Client: The target is a diguanylate cyclase from unclassified Sulfuricurvum: MRHVVVFTDITKLNQLATQDVLTQVANRFKFDQVLEHSIALSQRYGRPLSIMIIDVDHFKAVNDTYGHLIGDEVLKKLAKILSDGIRKSDVIARWGGEEFVVLLPDSELTSAVKLAETLRAKVAESDFTPAKNMTCSIGVVRWNDGDTPDQLLKRVDEKLYTAKESGRNRVIS

The starting minibinder is: MLSEEEVREGYSKLKKRYGKQNAELFLLAVEGALENPAKRELYESYRNTYLIWRRYSRARRRR

Computed backbone of the complex, before any changes:
């Protein structure tokens, strides 16, 4: 049926363009779209906006020890923990192989940091058997007036780097 | 509609930022935008992203 194929193509095409296949969270393209929109709203209405970037600690070692299928299960479980821990208005995306970003509309830095600590603790408490206990490092920033999307993302990446360099399993803001 | 040169530049930039799959979907959308509403919608999404990035590049140059 032509109309069945057309509807299936529209849905599938949109999913391929906007969703990460492994974890079903947004991909980088979708995140950039929603980030641009949220910055415009924050600029216009003076509302706070924060983002966080989350990286799985020692993920290469998991792949090296248990293989990529187990590594993929770690990422899927992490994505679910993060998705379940954020508000409906928040947006989570897979940013890279082991990196996730979260957009936090209407969030001051202090609120974003509290959420990041909650997520970090939930991950640290979770069982990723056979990989057992995993942790993550998190950078958090607030959008400042005049930040472009790329400037904001650069600042949060610097915070993530600091979290890793200072011992991992922590939030830096 | 984006020119042939803009499509080539857009593909390169999309691939660098989002990876090969999104860059290929952009080409698919460009090729089908006139005949397929879903591909036209996707084309406009990628075109908007490219134009926004070009605007930021021009703003940086003025600093």
């Amino acid at each position: 049926m032509r109309h069945v194929v057309v509807f299936t193509d529209i849905t599938k095409l949109n999913q391929l363009a906007t969703q990460d296949v492994l974890t079903q969270v947004a991909n980088r393209f979708k995140f950039d779209q929603v980030l641009e929109h949220s910055i415009a709203l924050s600029q216009r209405y003076g509302r706070p906006l924060s983002i966080m970037i989350i990286d799985v600690d020692h993920f290469k070692a998991v792949n090296d020890t248990y293989g990529h299928l187990i590594g993929d299960e770690v990422l899927k479980k992490l994505a679910k923990i993060l998705s379940d821990g954020i508000r409906k208005s928040d947006v989570i995306a897979r940013w890279g192989g082991e990196e996730f970003v979260v957009l936090l509309p209407d969030s001051e830095l202090t609120s974003a940091v509290k959420l990041a600590e909650t997520l970090r603790a939930k991950v640290a408490e979770s069982d990723f058997t056979p990989a057992k206990n995993m942790t993550c490092s998190i950078g958090v920033v607030r959008w400042n007036d005049g930040d472009t999307p790329d400037q904001l993302l650069k600042r949060v990446d610097e915070k993530l780097y600091t979290a890793k360099e200072s011992g991992r399993n922590r939030v830096i803001s | 509609m984006l020119s042939e040169e803009e499509v080539r530049e857009g593909y390169s930039k999309l691939k660098k930022r989002y990876g090969k799959q999104n860059a290929e979907l952009f080409l698919l959308a460009v090729e089908g935008a006139l005949e397929n509403p879903a591909k036209r919608e996707l084309y406009e999404s990628y075109r908007n992203t490219y134009l926004i990035w070009r605007r930021y590049s021009r703003a940086r140059r003025r600093r």

Consultant: None of these binders has been made or tested, so all structures and binding effects are predictions.

Client: Should I expect the first step, G10A/T49M in the binder, to change binding?

Consultant: Yes, predicted binding improves, so this becomes the reference, the best design so far. On helix 3, T49 touches only target F29, while the longer methionine also reaches D32, Q33 and E36. Binder K39 gains contact with target L13, and position 10 has no steady partner. Neither mutation can take sole credit.

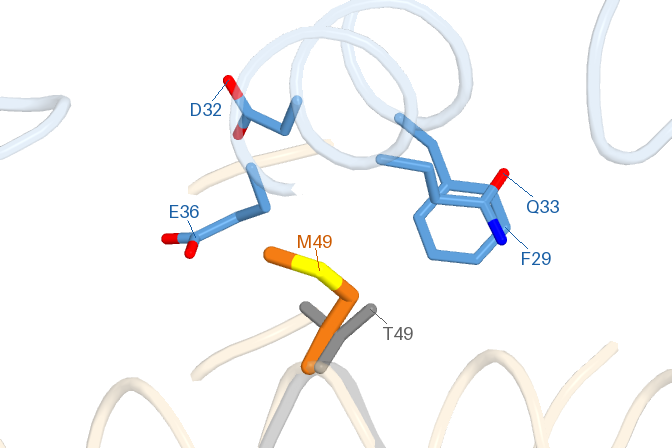
T49M beside target F29, D32, Q33 and E36, with the old side chain gray, the new one orange and target residues blue. Here and below, any dashes link polar atoms that lie close in one sampled model; the description keeps to bonds found in a majority of the models.

Client: Would N36G bind less well than the reference?

Consultant: Yes, less well in the prediction, so N36 stays. Neither residue holds the target steadily from this loop, but binder K39 loses target L13. Glycine's flexibility may unsettle the neighboring helix.

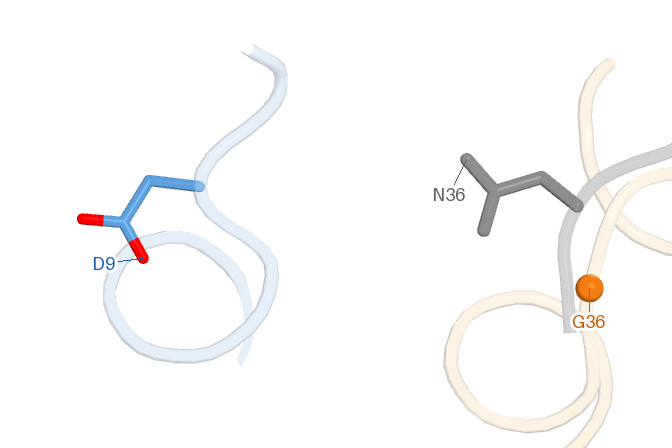
N36G near target D9.

Client: Does Y18F/L42R weaken or strengthen binding?

Consultant: It greatly weakens predicted binding and is dropped. Binder Y18, on helix 1, lies against target R28, F29 and D32 and hydrogen-bonds to D32, while binder L42 grazes target A17. Removing the hydroxyl or crowding in a charge could hurt, but the variant cannot be placed reliably.

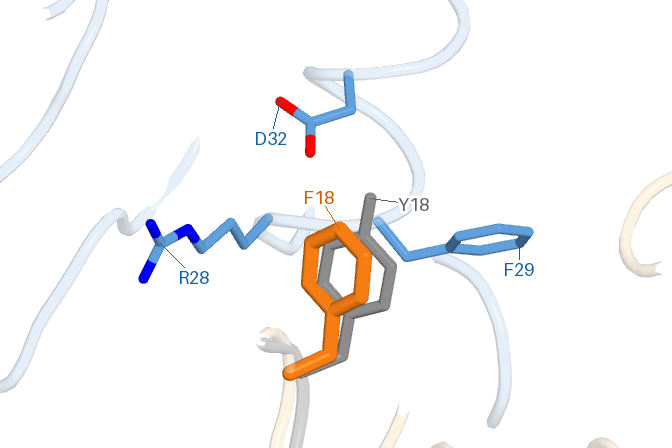
Y18F laid onto the reference pose, with target R28, F29 and D32.

Client: How should K39L rank against the reference?

Consultant: Level in predicted binding, so K39 stays. This helix 3 position trades target L13 for I10, plausibly an even exchange of nonpolar contacts.

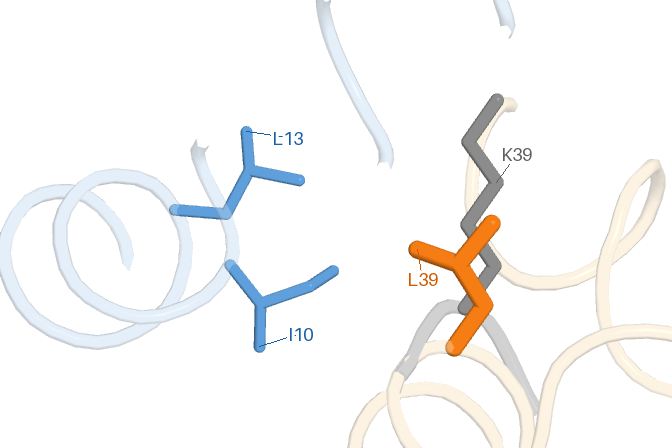
K39L with target I10 and L13.

Client: Is Y18M/N22R/L25F bad news for binding?

Consultant: Yes, it is predicted to be far worse and is discarded. It replaces Y18 along with two helix 2 residues: N22, which hydrogen-bonds to the backbone of target A17, and L25, which rests on target L16 and A17. With no trustworthy pose, the blame cannot be divided.

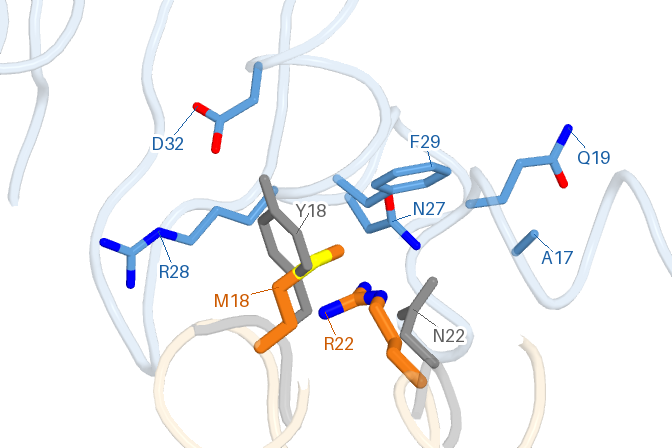
N22R and Y18M laid onto the reference pose, with target A17, Q19, N27, R28, F29 and D32.

Client: Imagine the reference with only M49N. How would its affinity compare?

Consultant: Computed affinity is comparable, and M49 stays. Asparagine keeps target F29 but gives up D32, Q33 and E36, which suggests that methionine's extra reach is not essential.

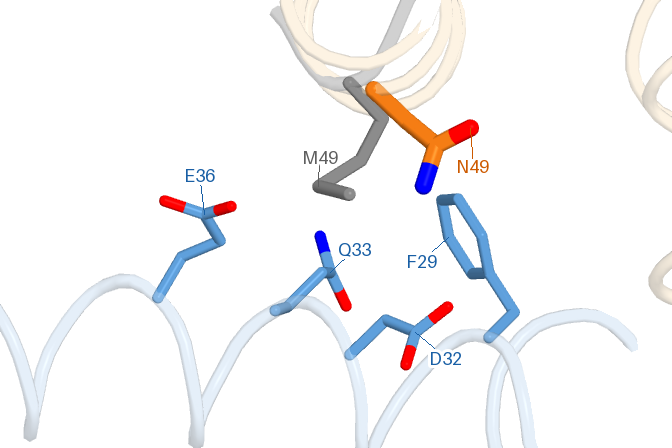
M49N with target F29, D32, Q33 and E36.

Client: Should I expect Y56R to leave binding intact, or change it?

Consultant: Expect a change for the better, giving a new reference. On helix 3, tyrosine leans on target T148 and P149. Arginine keeps P149 and forms a salt bridge with target E36, a charge pairing that probably explains the gain. Binder L42 also settles against target A17.

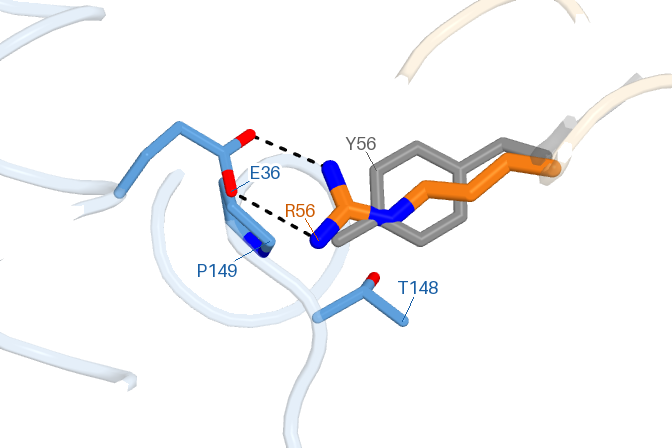
Y56R with target E36, T148 and P149.

Client: Would I52K/R58G bind less well?

Consultant: No, about as well by prediction, and it is not adopted. Like isoleucine, lysine lies against target E36, without adding a salt bridge. Binder position 58 has no lasting contact either way, and L42 eases off target A17.

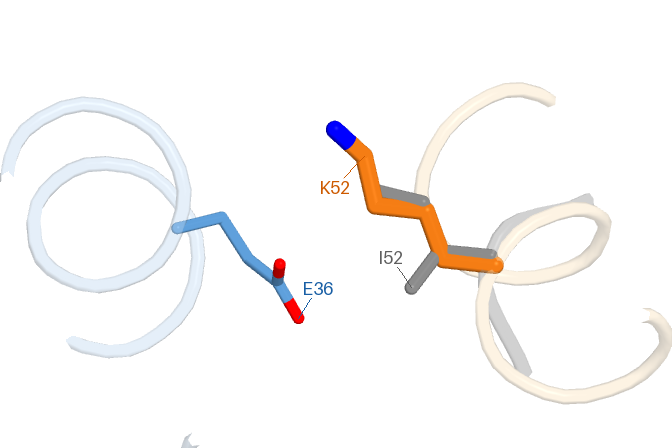
I52K with target E36.

Client: Does R17W/I52K weaken or strengthen binding?

Consultant: It sharply weakens modelled binding and is dropped. Binder R17, on helix 1, forms salt bridges with target D32 and D150 despite the like charge of R28 nearby; tryptophan only brushes R28. Binder positions 49 and 52 also lose target E36, and R56 loses target P149. Since I52K is tolerated in the previous step, tryptophan or the combination seems to disturb the wider fit.

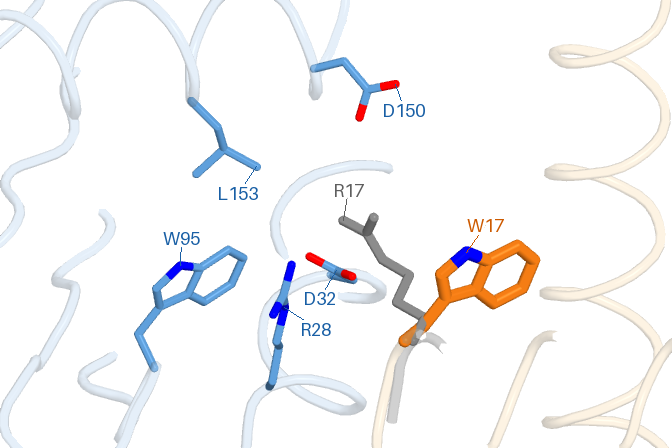
R17W with target R28, D32, W95, D150 and L153.

Client: Where does K39L rank against the present reference?

Consultant: Level again in the predictions, so it is not kept. Lysine skims target L13, and leucine skims both I10 and L13. Binder L28 gains target F7, while binder L42 slips from target A17.

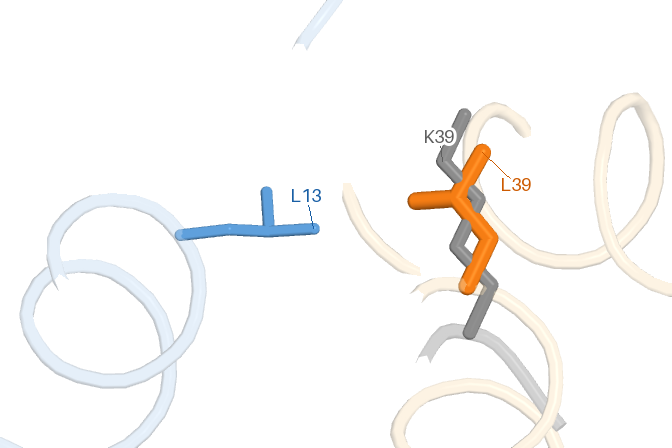
K39L with target L13.

Client: Is K13Y/N36S/K39L bad news?

Consultant: No, it's good news for predicted binding, and all three mutations enter the reference. Binder position 13 has no steady contact before or after, S36 loses asparagine's faint touch on target I10, and L39 skims target I10 and L13. Binder R17 gains a backbone hydrogen bond with target R28, while L42 loosens from target A17. The mutated residues' own contacts don't explain the gain.

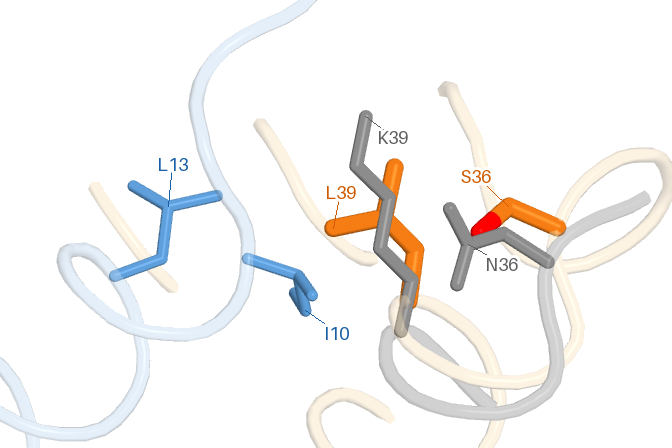
K39L and N36S with target I10 and L13.

Client: Suppose only A38E changes. How would affinity compare?

Consultant: Predicted affinity is roughly unchanged, and A38 stays. Both residues meet target I10 from helix 3, although binder R17 loses its backbone bond with target R28.

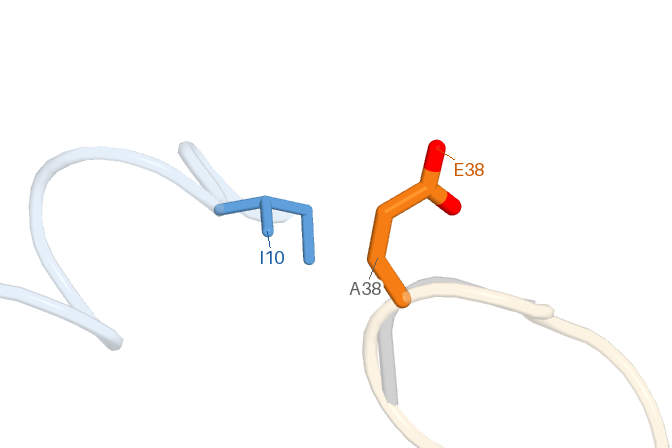
A38E with target I10.

Client: Should I expect N22F to change binding?

Consultant: Yes, expect it to worsen, so N22 stays. The ring lies against target A17 and F29 but cannot make asparagine's hydrogen bond to the A17 backbone. Binder Q21 and R17 also lose their hydrogen bonds with target L16 and R28, respectively. A bulky, wholly nonpolar ring may suit this spot poorly.

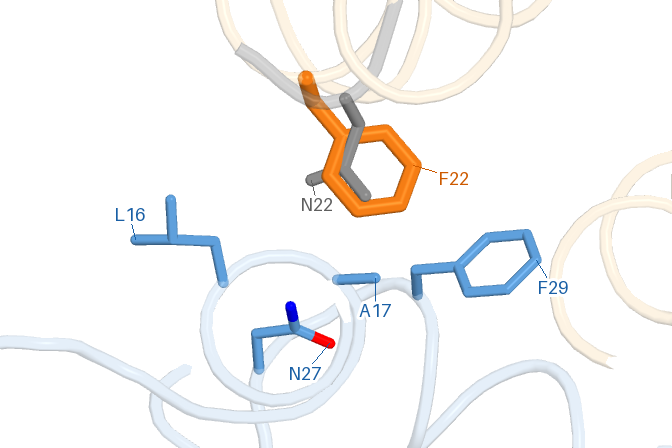
N22F with target L16, A17, N27 and F29.

Client: Would L39V bind less well?

Consultant: No, it is modelled to bind about as well, and L39 stays. The shorter valine grazes target I10 but misses L13, which binder L28 also loses. These contacts seem to matter little.

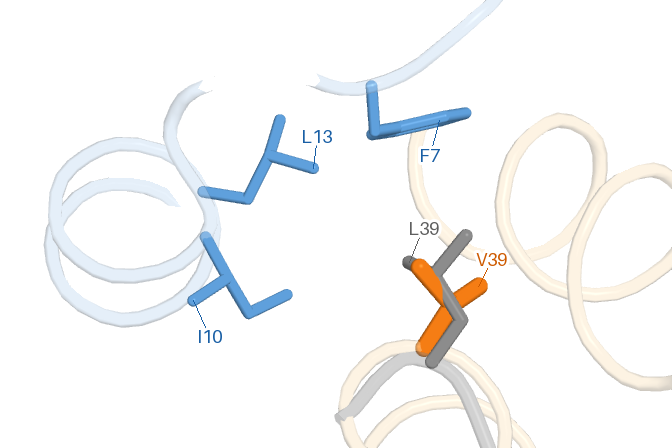
L39V with target F7, I10 and L13.

Client: Does A38L/Y46M weaken or strengthen binding?

Consultant: It weakens computed binding and is set aside. On helix 3, position 38 still meets target I10, position 46 still meets target F29, and L42 gains packing against target A17, so the contacts don't explain it. Losing an aromatic partner for F29 is one possibility.

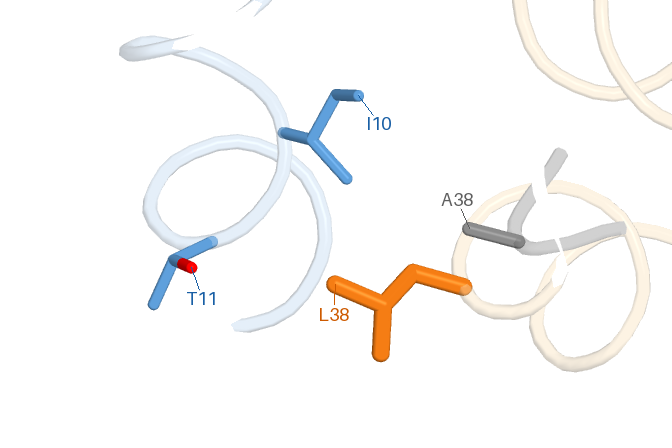
A38L with target I10 and T11.

Client: How should R17Y/N22H rank?

Consultant: Level with the reference in predicted binding, and it is not adopted. Tyrosine gives up the salt bridges to target D32 and D150 and only brushes R28. Histidine trades the bond to target A17 for packing against A17 and F29. Binder Q21 loses its hydrogen bond to target L16, while binder S45 gains one to target Q33. The lost bonds are apparently dispensable or compensated here.

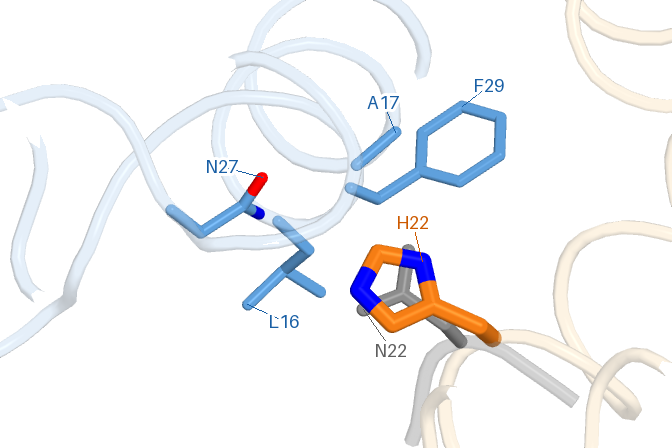
N22H with target L16, A17, N27 and F29.

Client: Is Q21L bad news?

Consultant: Neither good nor bad, as predicted binding holds steady, and Q21 stays. Leucine keeps this helix 2 position against target L16 without glutamine's hydrogen bond to its backbone, so packing seems to suffice.

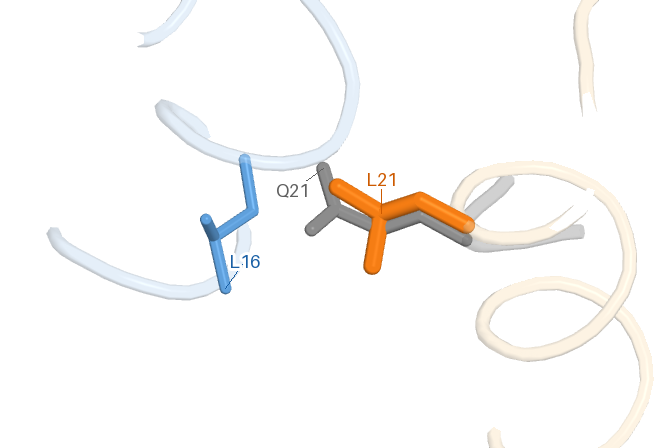
Q21L with target L16.

Client: Imagine the reference with L42Y/R56Y. How would its affinity compare?

Consultant: Predicted affinity is far lower, and the reference stands. Where L42 grazes target N14 and A17, tyrosine presses on L13, N14 and A17 and hydrogen-bonds to N14. Y56 touches target T148 but forfeits P149 and the E36 salt bridge. Binder S45 gains a bond to target Q33, while R17 loses its bond with target R28 and L28 leaves target L13. Undoing Y56R probably hurts, and bulk at 42 may add to it.

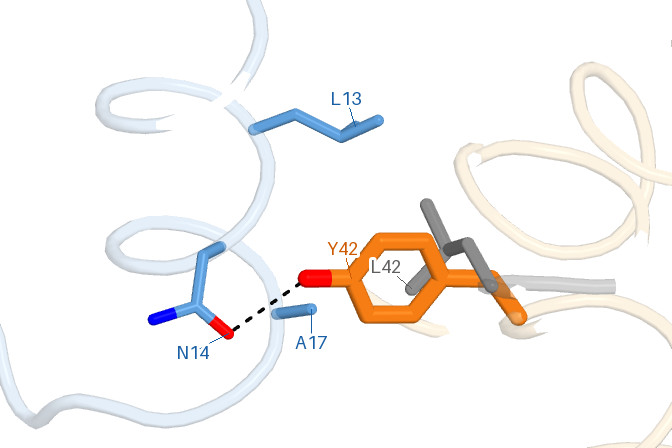
L42Y with target L13, N14 and A17.

Client: Which design is best overall?

Consultant: The one carrying G10A/K13Y/N36S/K39L/T49M/Y56R, predicted to bind far better than the start, with a confidently modelled interface: MLSEEEVREAYSYLKKRYGKQNAELFLLAVEGALESPALRELYESYRNMYLIWRRRSRARRRR

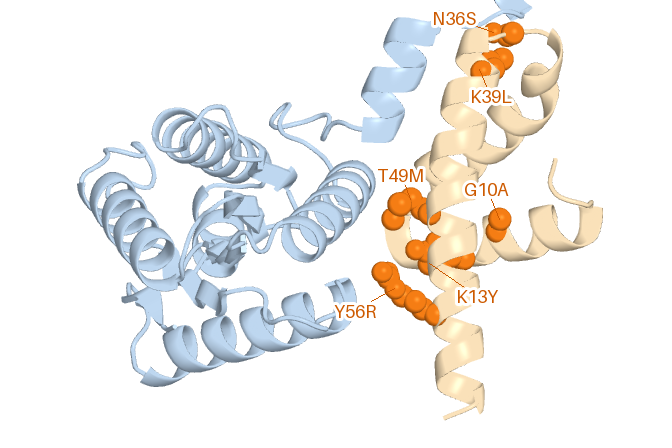
The final complex, with the target pale blue, the binder pale orange and side chains that differ from the start as orange spheres.

Client: What does this target want from a binder?

Consultant: The predictions favor arginine at binder position 56, pairing with target E36, the one gain traced to a single mutation. They also favor keeping Y18 and Y46 around target F29, with Y18 bonding to target D32, and leucines at 25 and 42 near target A17, though that evidence comes from combined mutations. Small, polar N22 suits the backbone of target A17. Binder R17 complements target D32 and D150, yet R17Y/N22H is tolerated. Binder positions 21, 38, 39, 49 and 52 line the interface but accept some variety.

The predictions disfavor glycine at 36, phenylalanine at 22, and the combinations that put tryptophan at 17, enlarge 42, or replace Y18 or Y46. Extra contacts alone do not ensure better predicted binding.